# Side-chain swaps in a minibinder against a DUF2513 domain-containing protein

The target is a DUF2513 domain-containing protein from Coriobacteriia.

Target sequence: MRDYNLMRNMLVFIGCSDGDLNLVDFQRFGDASAVRGELSRLRQEGLVESSMEFEPSYNNGTAKGLTREGAAFLRDIEDDCAWALMAKTLEDAGLDLSYPLLKKVCETIVERCVMSKIPEI

Starting binder: PSDSEKVAAFIASVRASARSPEPFTEEDAKALGRRVDENRQALKNATPEEALEVFSALLELLKNRPSPSLEQVILQAMEIAGQ

Modelled complex:
């Protein structure tokens, strides 16, 4: 099952970074196997740009930054209050959600947790 | 019935489906999709609390009866209810 806290920590870190990141740069978030798997998945989902030449290798994955979609998703998940609820919901479900479904779950929780609907514009 | 009553009935139907030990088939996904469409306005008008309960029920269904087809229907329902 996906480690959603690892996912969020990596997206936040990539979003705050000004250059290419290697696996060792993610060392504080998880072991090399977990980080490599998550980076590969974030690239596959279209959220992170990475070097194509490096991602099949055991220790050569790099992150070059967030895609436009990755940056949009990070904005949905960056609030700590909302994230606590998202993480609990996803972990209780115990499922690897496809990105479109994951994004929709997170958007809905943001609306409930940190926003009320505004009657006017 | 009111929109809230329709949402409650939809949630109950989804939770009943989640209790089945059977695989979730393509036919089940199509039937759920039709129920989502039939309740579109009620789901669109759902309160944030009602929408989260709908999402919780659908995720429980996915946990108990995983299917790629079910994921697509859940996405449709969440898009309607999560406005």
């Amino acid at each position: 099952m996906r480690d959603y806290n690892l996912m969020r920590n990596m997206l936040v870190f990539i979003g705050c970074s000004d250059g290419d990141l290697n696996l060792v740069d993610f060392q504080r978030f998880g072991d090399a196997s977990a980080v490599r798997g998550e980076l590969s998945r974030l690239r596959q989902e279209g959220l992170v740009e990475s070097s194509m030449e490096f991602e099949p290798s055991y220790n050569n994955g790099t992150a070059k930054g967030l895609t436009r979609e990755g940056a949009a998703f990070l904005r949905d998940i960056e609030d700590d209050c909302a994230w606590a609820l998202m993480a609990k919901t996803l972990e209780d479900a115990g499922l690897d959600l496809s990105y479109p479904l994951l994004k929709k779950v997170c958007e809905t929780i943001v609306e409930r947790c940190v926003m009320s609907k505004i009657p006017e514009i | 019935p009111s929109d809230s009553e329709k949402v409650a009935a939809f949630i109950a139907s989804v939770r009943a489906s989640a209790r089945s030990p059977e695989p979730f088939t393509e036919e089940d996904a199509k039937a759920l999709g039709r129920r989502v469409d039939e309740n579109r306005q009620a789901l669109k008008n759902a309160t944030p609390e009602e929408a989260l309960e709908v999402f919780s029920a659908l995720l429980e269904l996915l946990k108990n009866r995983p299917s790629p087809s079910l994921e697509q229907v859940i996405l449709q329902a969440m898009e309607i209810a999560g406005q």

Every structure and binding outcome described here is a computed prediction, and nothing has been measured.

## Mutant 1: Lys63→Met

Once Lys63→Met is made in its helix 3, the binder is predicted to grip the target more loosely than the starting design does. The swap removes a positive charge. Neither version can be placed reliably on the target, so contacts cannot explain the loss.

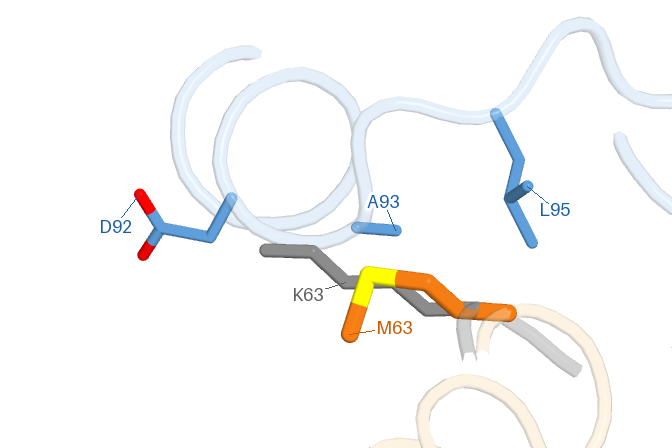
Lys63→Met near target Asp92, Ala93 and Leu95, with the old side chain gray, the new one orange and target residues blue. Only one of the repeated predictions is pictured each time, with dashes for its possible hydrogen bonds; the description keeps to bonds found in a majority of the models.

## Mutant 2: Lys44→Arg, Glu71→Asp and Glu79→Asp

After Lys44→Arg in helix 2 and Glu71→Asp and Glu79→Asp in helix 4, the binder shows a predicted loss in affinity relative to the start. Every charge is preserved, although both acidic side chains get shorter. With no dependable model of the complex, the cause stays open.

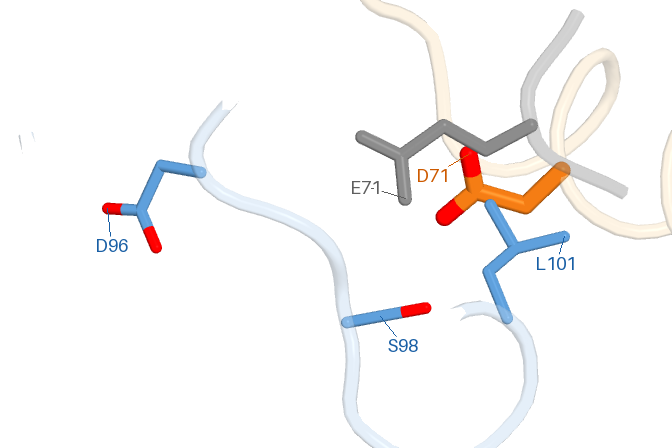
Glu71→Asp beside target Asp96, Ser98 and Leu101.

## Mutant 3: Lys63→Asn and Met78→Trp

For the mutant carrying Lys63→Asn and Met78→Trp, computed affinity is lower than the start's. Helix 3 loses a charge and helix 4 gains a bulky ring. Their contacts are uncertain, and their effects cannot be separated.

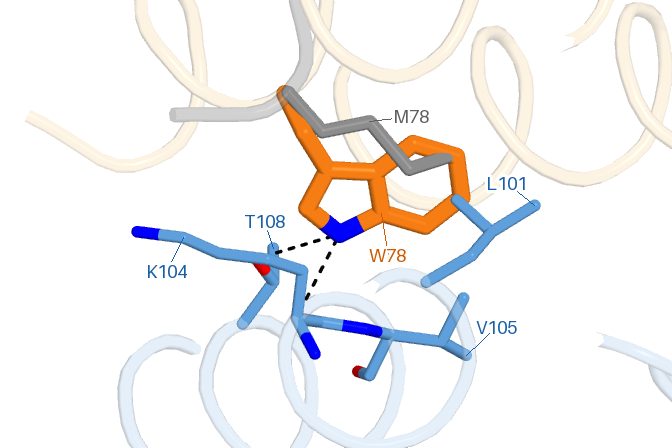
Met78→Trp with target Leu101, Lys104, Val105 and Thr108.

## Mutant 4: Leu62→Ile, Glu71→Asp and Gln83→Lys

As a variant of the start, the mutant with Leu62→Ile in helix 3, Glu71→Asp in helix 4 and Gln83→Lys at the chain's end is a weaker predicted binder. Asp71 again accompanies a loss, but it comes with other swaps and without a trustworthy binding geometry.

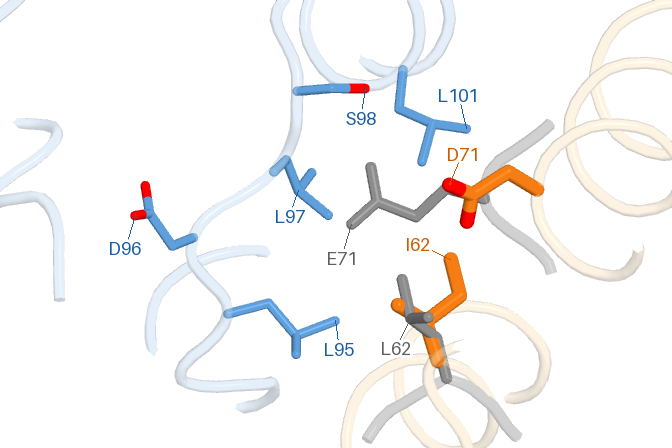
Leu62→Ile and Glu71→Asp near target Leu95, Leu97, Ser98 and Leu101.

## Mutant 5: Leu52→Lys and Glu79→Thr

Once Leu52→Lys in helix 3 and Glu79→Thr in helix 4 are made, the binder is expected to hold the target more loosely than the start does. Both swaps shift its charge in the positive direction, but its placement is too uncertain to say whether that matters.

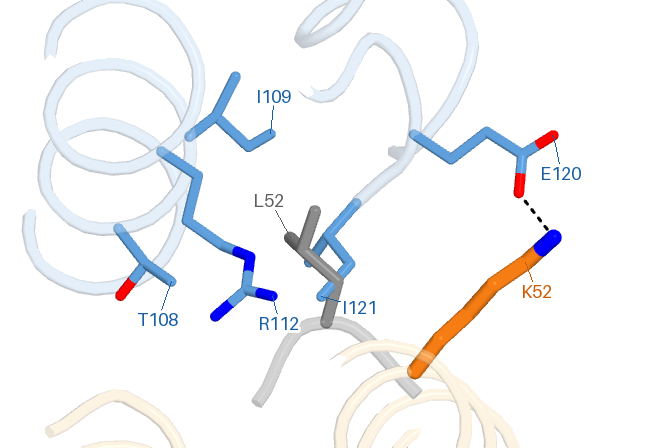
Leu52→Lys with target Thr108, Ile109, Arg112, Glu120 and Ile121.

## Mutant 6: Leu59→Ile

After Leu59→Ile in helix 3, predicted affinity is about level with the start's. The side chain keeps its size and nonpolar character, which may be why little changes. The binding geometry remains unresolved, and the swap is not kept.

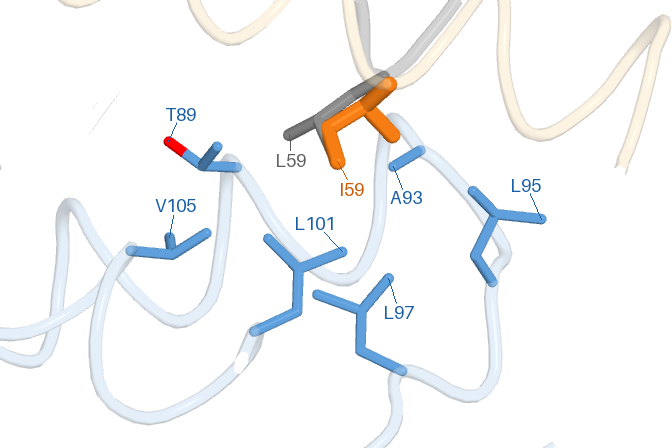
Leu59→Ile among target Thr89, Ala93, Leu95, Leu97, Leu101 and Val105.

## Mutant 7: Lys63→Tyr and Met78→Gln

With Lys63→Tyr and Met78→Gln, modelled affinity is lower than the start's. Helix 3 gains an aromatic ring and helix 4 a polar amide, with no reliable contacts to interpret. Met, Asn and Tyr at position 63 all appear in losing mutants, which suggests that lysine is useful there.

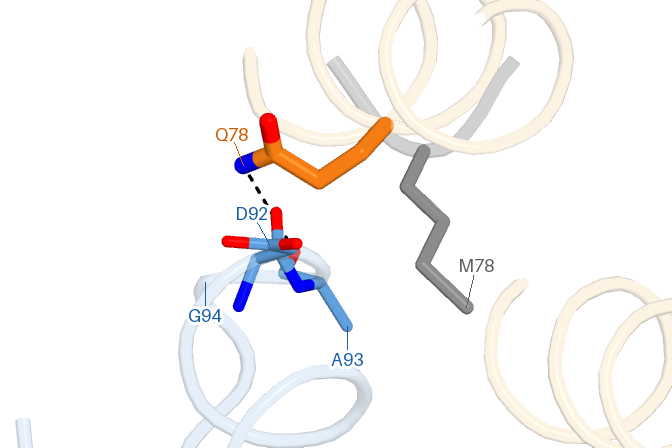
Met78→Gln near target Asp92, Ala93 and Gly94, with the old binder laid onto the new pose.

## Mutant 8: Met78→Gln

As a lone swap in the start, Met78→Gln gives a weaker predicted binder. Glutamine is about as long as methionine but polar, so this helix 4 position may prefer a nonpolar side chain. That inference rests on chemistry, since neither version settles convincingly on the target.

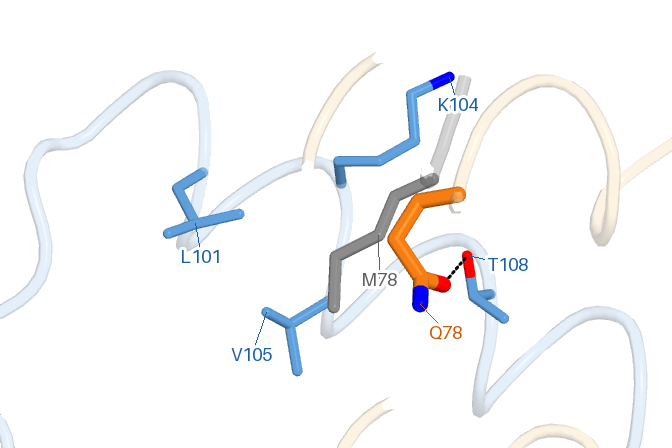
Met78→Gln beside target Leu101, Lys104, Val105 and Thr108.

## Mutant 9: Phe55→Tyr, Leu59→Lys and Ile74→Ser

Once Phe55→Tyr and Leu59→Lys are made in helix 3, along with Ile74→Ser in helix 4, the modelled grip is looser than the start's. All three add polarity, which could disturb either the fold or the interface. The complex is too poorly defined to tell.

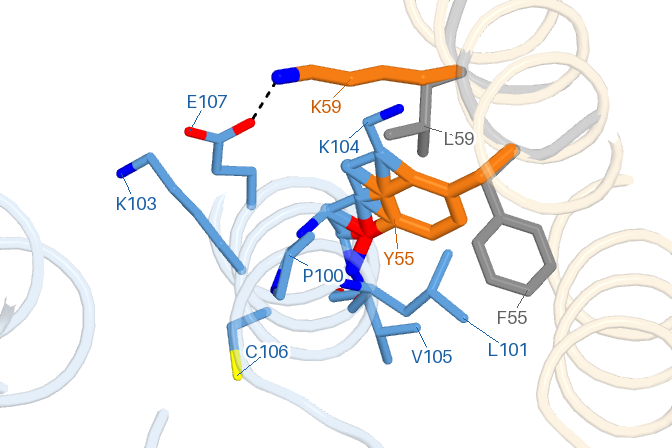
Phe55→Tyr and Leu59→Lys near target Pro100, Leu101 and Lys103 through Glu107, with the old binder laid onto the new pose.

## Mutant 10: Leu62→Arg and Ile74→Ala

After Leu62→Arg in helix 3 and Ile74→Ala in helix 4, the binder shows a computed loss in affinity relative to the start. One nonpolar side chain becomes charged and another shrinks, plausibly costing packing, though no firm contacts confirm this. The start remains the best design so far.

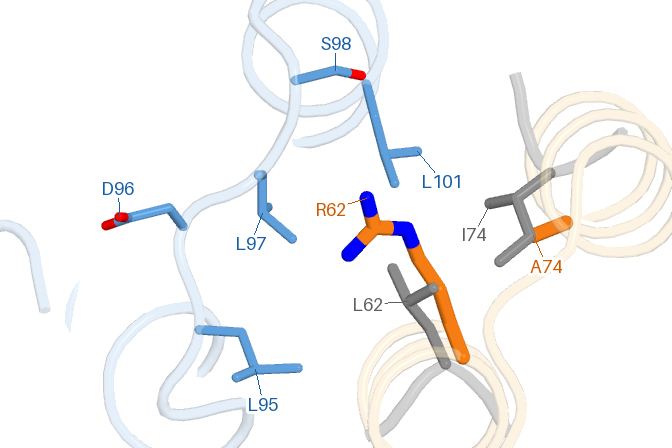
Leu62→Arg and Ile74→Ala with target Leu95 through Ser98 and Leu101.

## Mutant 11: Pro48→Leu

For Pro48→Leu, predicted affinity is far higher than the start's. The binder now takes a well-defined position, with Leu48, at the beginning of helix 3, resting against target Arg112.

Arginine has a hydrocarbon stem beneath its charged tip, so a nonpolar neighbor can suit it. Leucine reaches farther than proline and may anchor this end of the helix, although freeing the backbone from proline's ring could also contribute. This mutant becomes the best design so far.

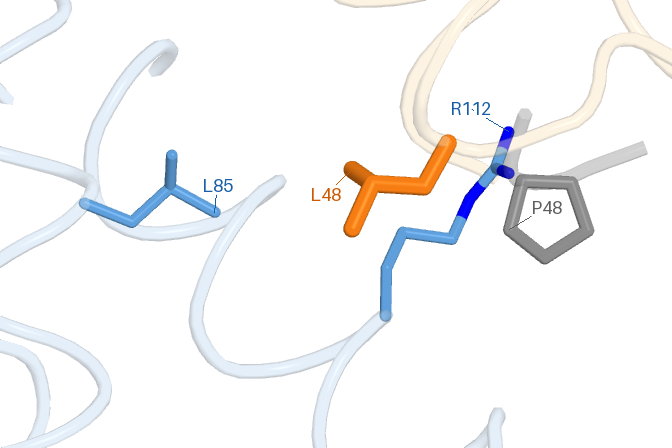
Pro48→Leu beside target Leu85 and Arg112.

## Mutant 12: Thr47→Tyr, Glu71→Trp and Met78→Glu

As a variant of mutant 11, the design with Thr47→Tyr, Glu71→Trp and Met78→Glu is predicted to be a far weaker binder. Beforehand, loop residue Thr47 only grazes target Arg112, while Glu71 hydrogen-bonds to target Ser98 and leans on Leu101. Binder Met78 lies against target Leu101, Lys104 and Val105.

Afterward, the binder no longer has a reliable placement. Losing the Ser98 bond and putting a charge against a largely nonpolar patch are both plausible causes. None of these swaps is kept.

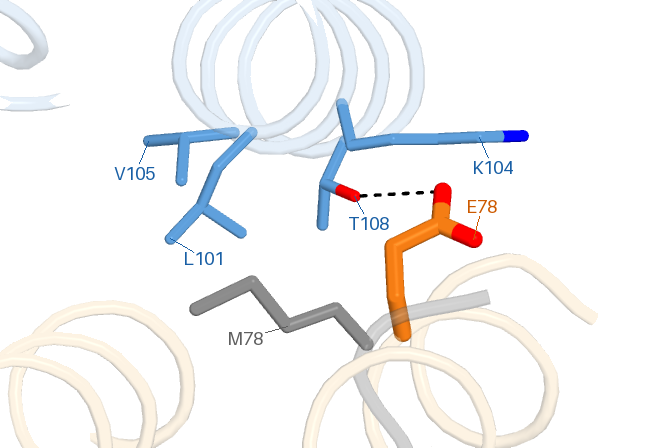
Met78→Glu with target Leu101, Lys104, Val105 and Thr108.

## Mutant 13: Asn39→Leu, Ala46→Ser and Met78→Leu

Once Asn39→Leu, Ala46→Ser and Met78→Leu are made, the binder is expected to grip more tightly than mutant 11 does. Position 39, in helix 2, makes no lasting target contact in either form. In the loop, Ser46 keeps alanine's backbone hydrogen bond to target Arg112 and adds a side-chain bond to it. Leu78 retains target Lys104 and Val105 but trades Leu101 for packing and a backbone hydrogen bond with Thr108.

Elsewhere, binder Leu43 gains a backbone hydrogen bond to target Arg112, Phe55 shifts from target Val105 to Ile109, and Leu75 shifts from target Pro100 to Lys104. No single swap can claim the gain, and all three carry forward.

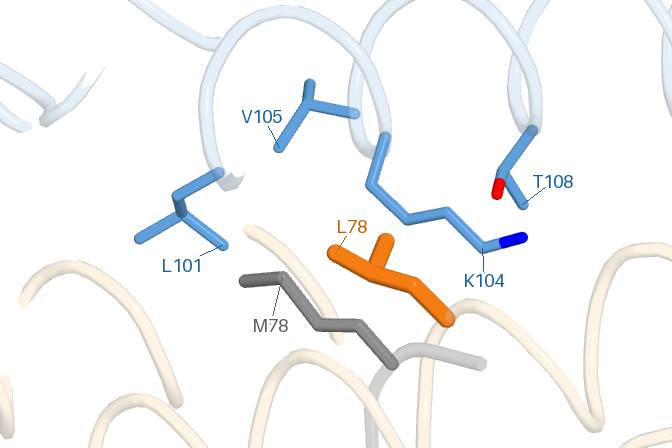
Met78→Leu beside target Leu101, Lys104, Val105 and Thr108.

## Mutant 14: Leu62→Phe and Leu75→Phe

After Leu62→Phe and Leu75→Phe, computed affinity roughly matches that of the best design so far. In helix 3, Phe62 keeps target Leu95 and also reaches Leu101. In helix 4, Phe75 keeps target Leu101 and Lys104 and adds Pro100.

However, binder Glu71 and Ile74 lose their packing against target Leu101, so the larger rings may simply redistribute contact. Both leucines stay.

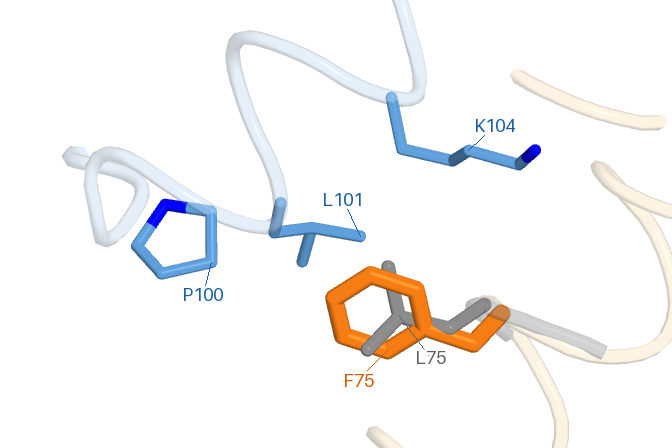
Leu75→Phe with target Pro100, Leu101 and Lys104.

## Mutant 15: Ser46→Ala and Phe55→Ile

With Ser46→Ala and Phe55→Ile, modelled affinity is higher than that of mutant 13. Restoring Ala46 removes the side-chain hydrogen bond to target Arg112 but preserves the backbone one. In helix 3, Ile55 keeps phenylalanine's contacts with target Thr108 and Ile109 and adds Thr89 and Val105.

Binder Leu48 now also meets target Leu85 and Cys113, and a backbone bond to Arg112 passes from binder Leu43 to Lys44. Packing is lost between Leu59 and target Leu97, and between Leu78 and target Thr108. The compact isoleucine may let helix 3 seat more snugly, though neither swap is tested alone. Both carry forward.

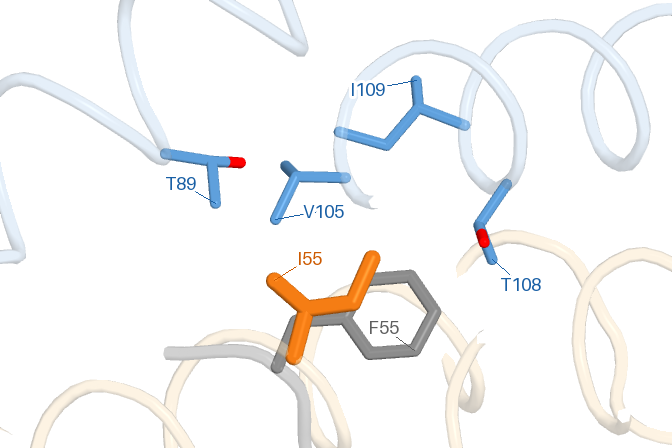
Phe55→Ile among target Thr89, Val105, Thr108 and Ile109.

## Mutant 16: Ala42→Thr and Ala81→Leu

As a variant of the best design so far, the mutant with Ala42→Thr and Ala81→Leu is predicted to bind about equally well. Position 42, in helix 2, has no persistent target contact either way. Position 81, in helix 4, keeps its backbone hydrogen bond to target Arg112.

Binder Leu78 and Glu79 gain packing on target Thr108 and Lys104, respectively, while Leu48 loses target Cys113 and Ile55 loses target Thr89 and Val105. These changes may cancel, and neither swap is kept.

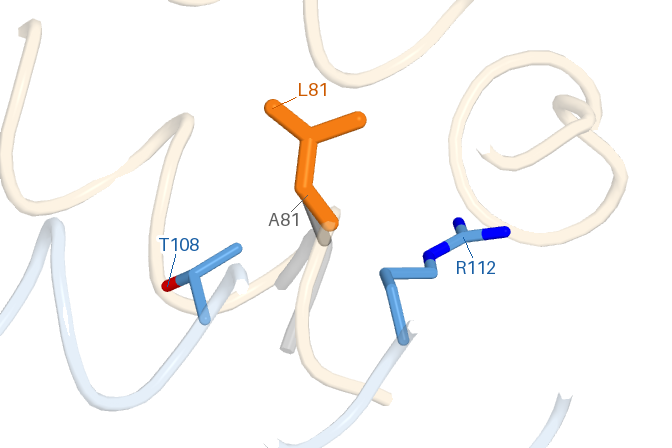
Ala81→Leu beside target Thr108 and Arg112.

## What this target wants from a binder

The best design overall is mutant 15, which is predicted to bind far better than the start. It carries Asn39→Leu, Pro48→Leu, Phe55→Ile and Met78→Leu.

Final binder: PSDSEKVAAFIASVRASARSPEPFTEEDAKALGRRVDELRQALKNATLEEALEVISALLELLKNRPSPSLEQVILQALEIAGQ

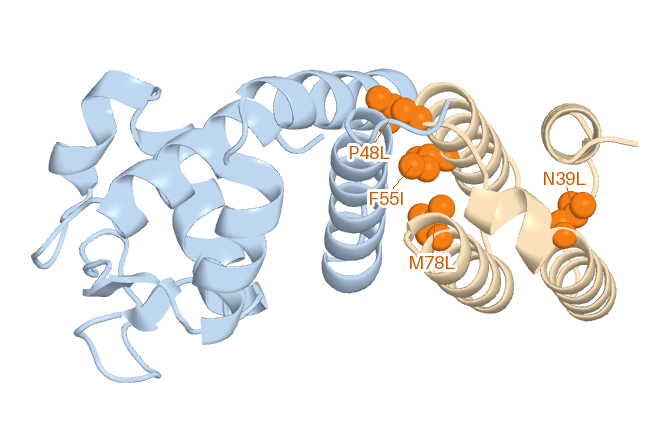
The whole final complex, with the target pale blue, the binder pale orange and side chains that differ from the start as orange spheres.

The predictions favor an aliphatic face on binder helix 3. Leu48, the only swap to give a large gain by itself, meets target Leu85, Arg112 and Cys113. Ala51 lies against target Arg112, Leu52 against target Leu85 and Ile109, and Ile55 among target Thr89, Val105, Thr108 and Ile109. Farther along, Leu59 covers target Ala93, while Leu62 and Lys63 rest on target Leu95.

On helix 4, they favor leucines at 75 and 78 against the patch formed by target Leu101, Lys104 and Val105. Glutamates supply the polar contacts, with Glu71 hydrogen-bonding to target Ser98 and Glu79 forming a salt bridge with target Lys104. Target Arg112 is held by backbone hydrogen bonds with binder Lys44, Ala46, Ala81 and Gln83, so backbone position probably matters more there than side-chain identity.

The predictions argue against proline at 48, methionine at 63 and glutamine at 78. Evidence from combined swaps cautions, less firmly, against charges at 52, 59, 62 and 78, shrinking Ile74 and replacing Glu71. Extra bulk at 62, 75 or 81 brings no predicted benefit in the combinations tried.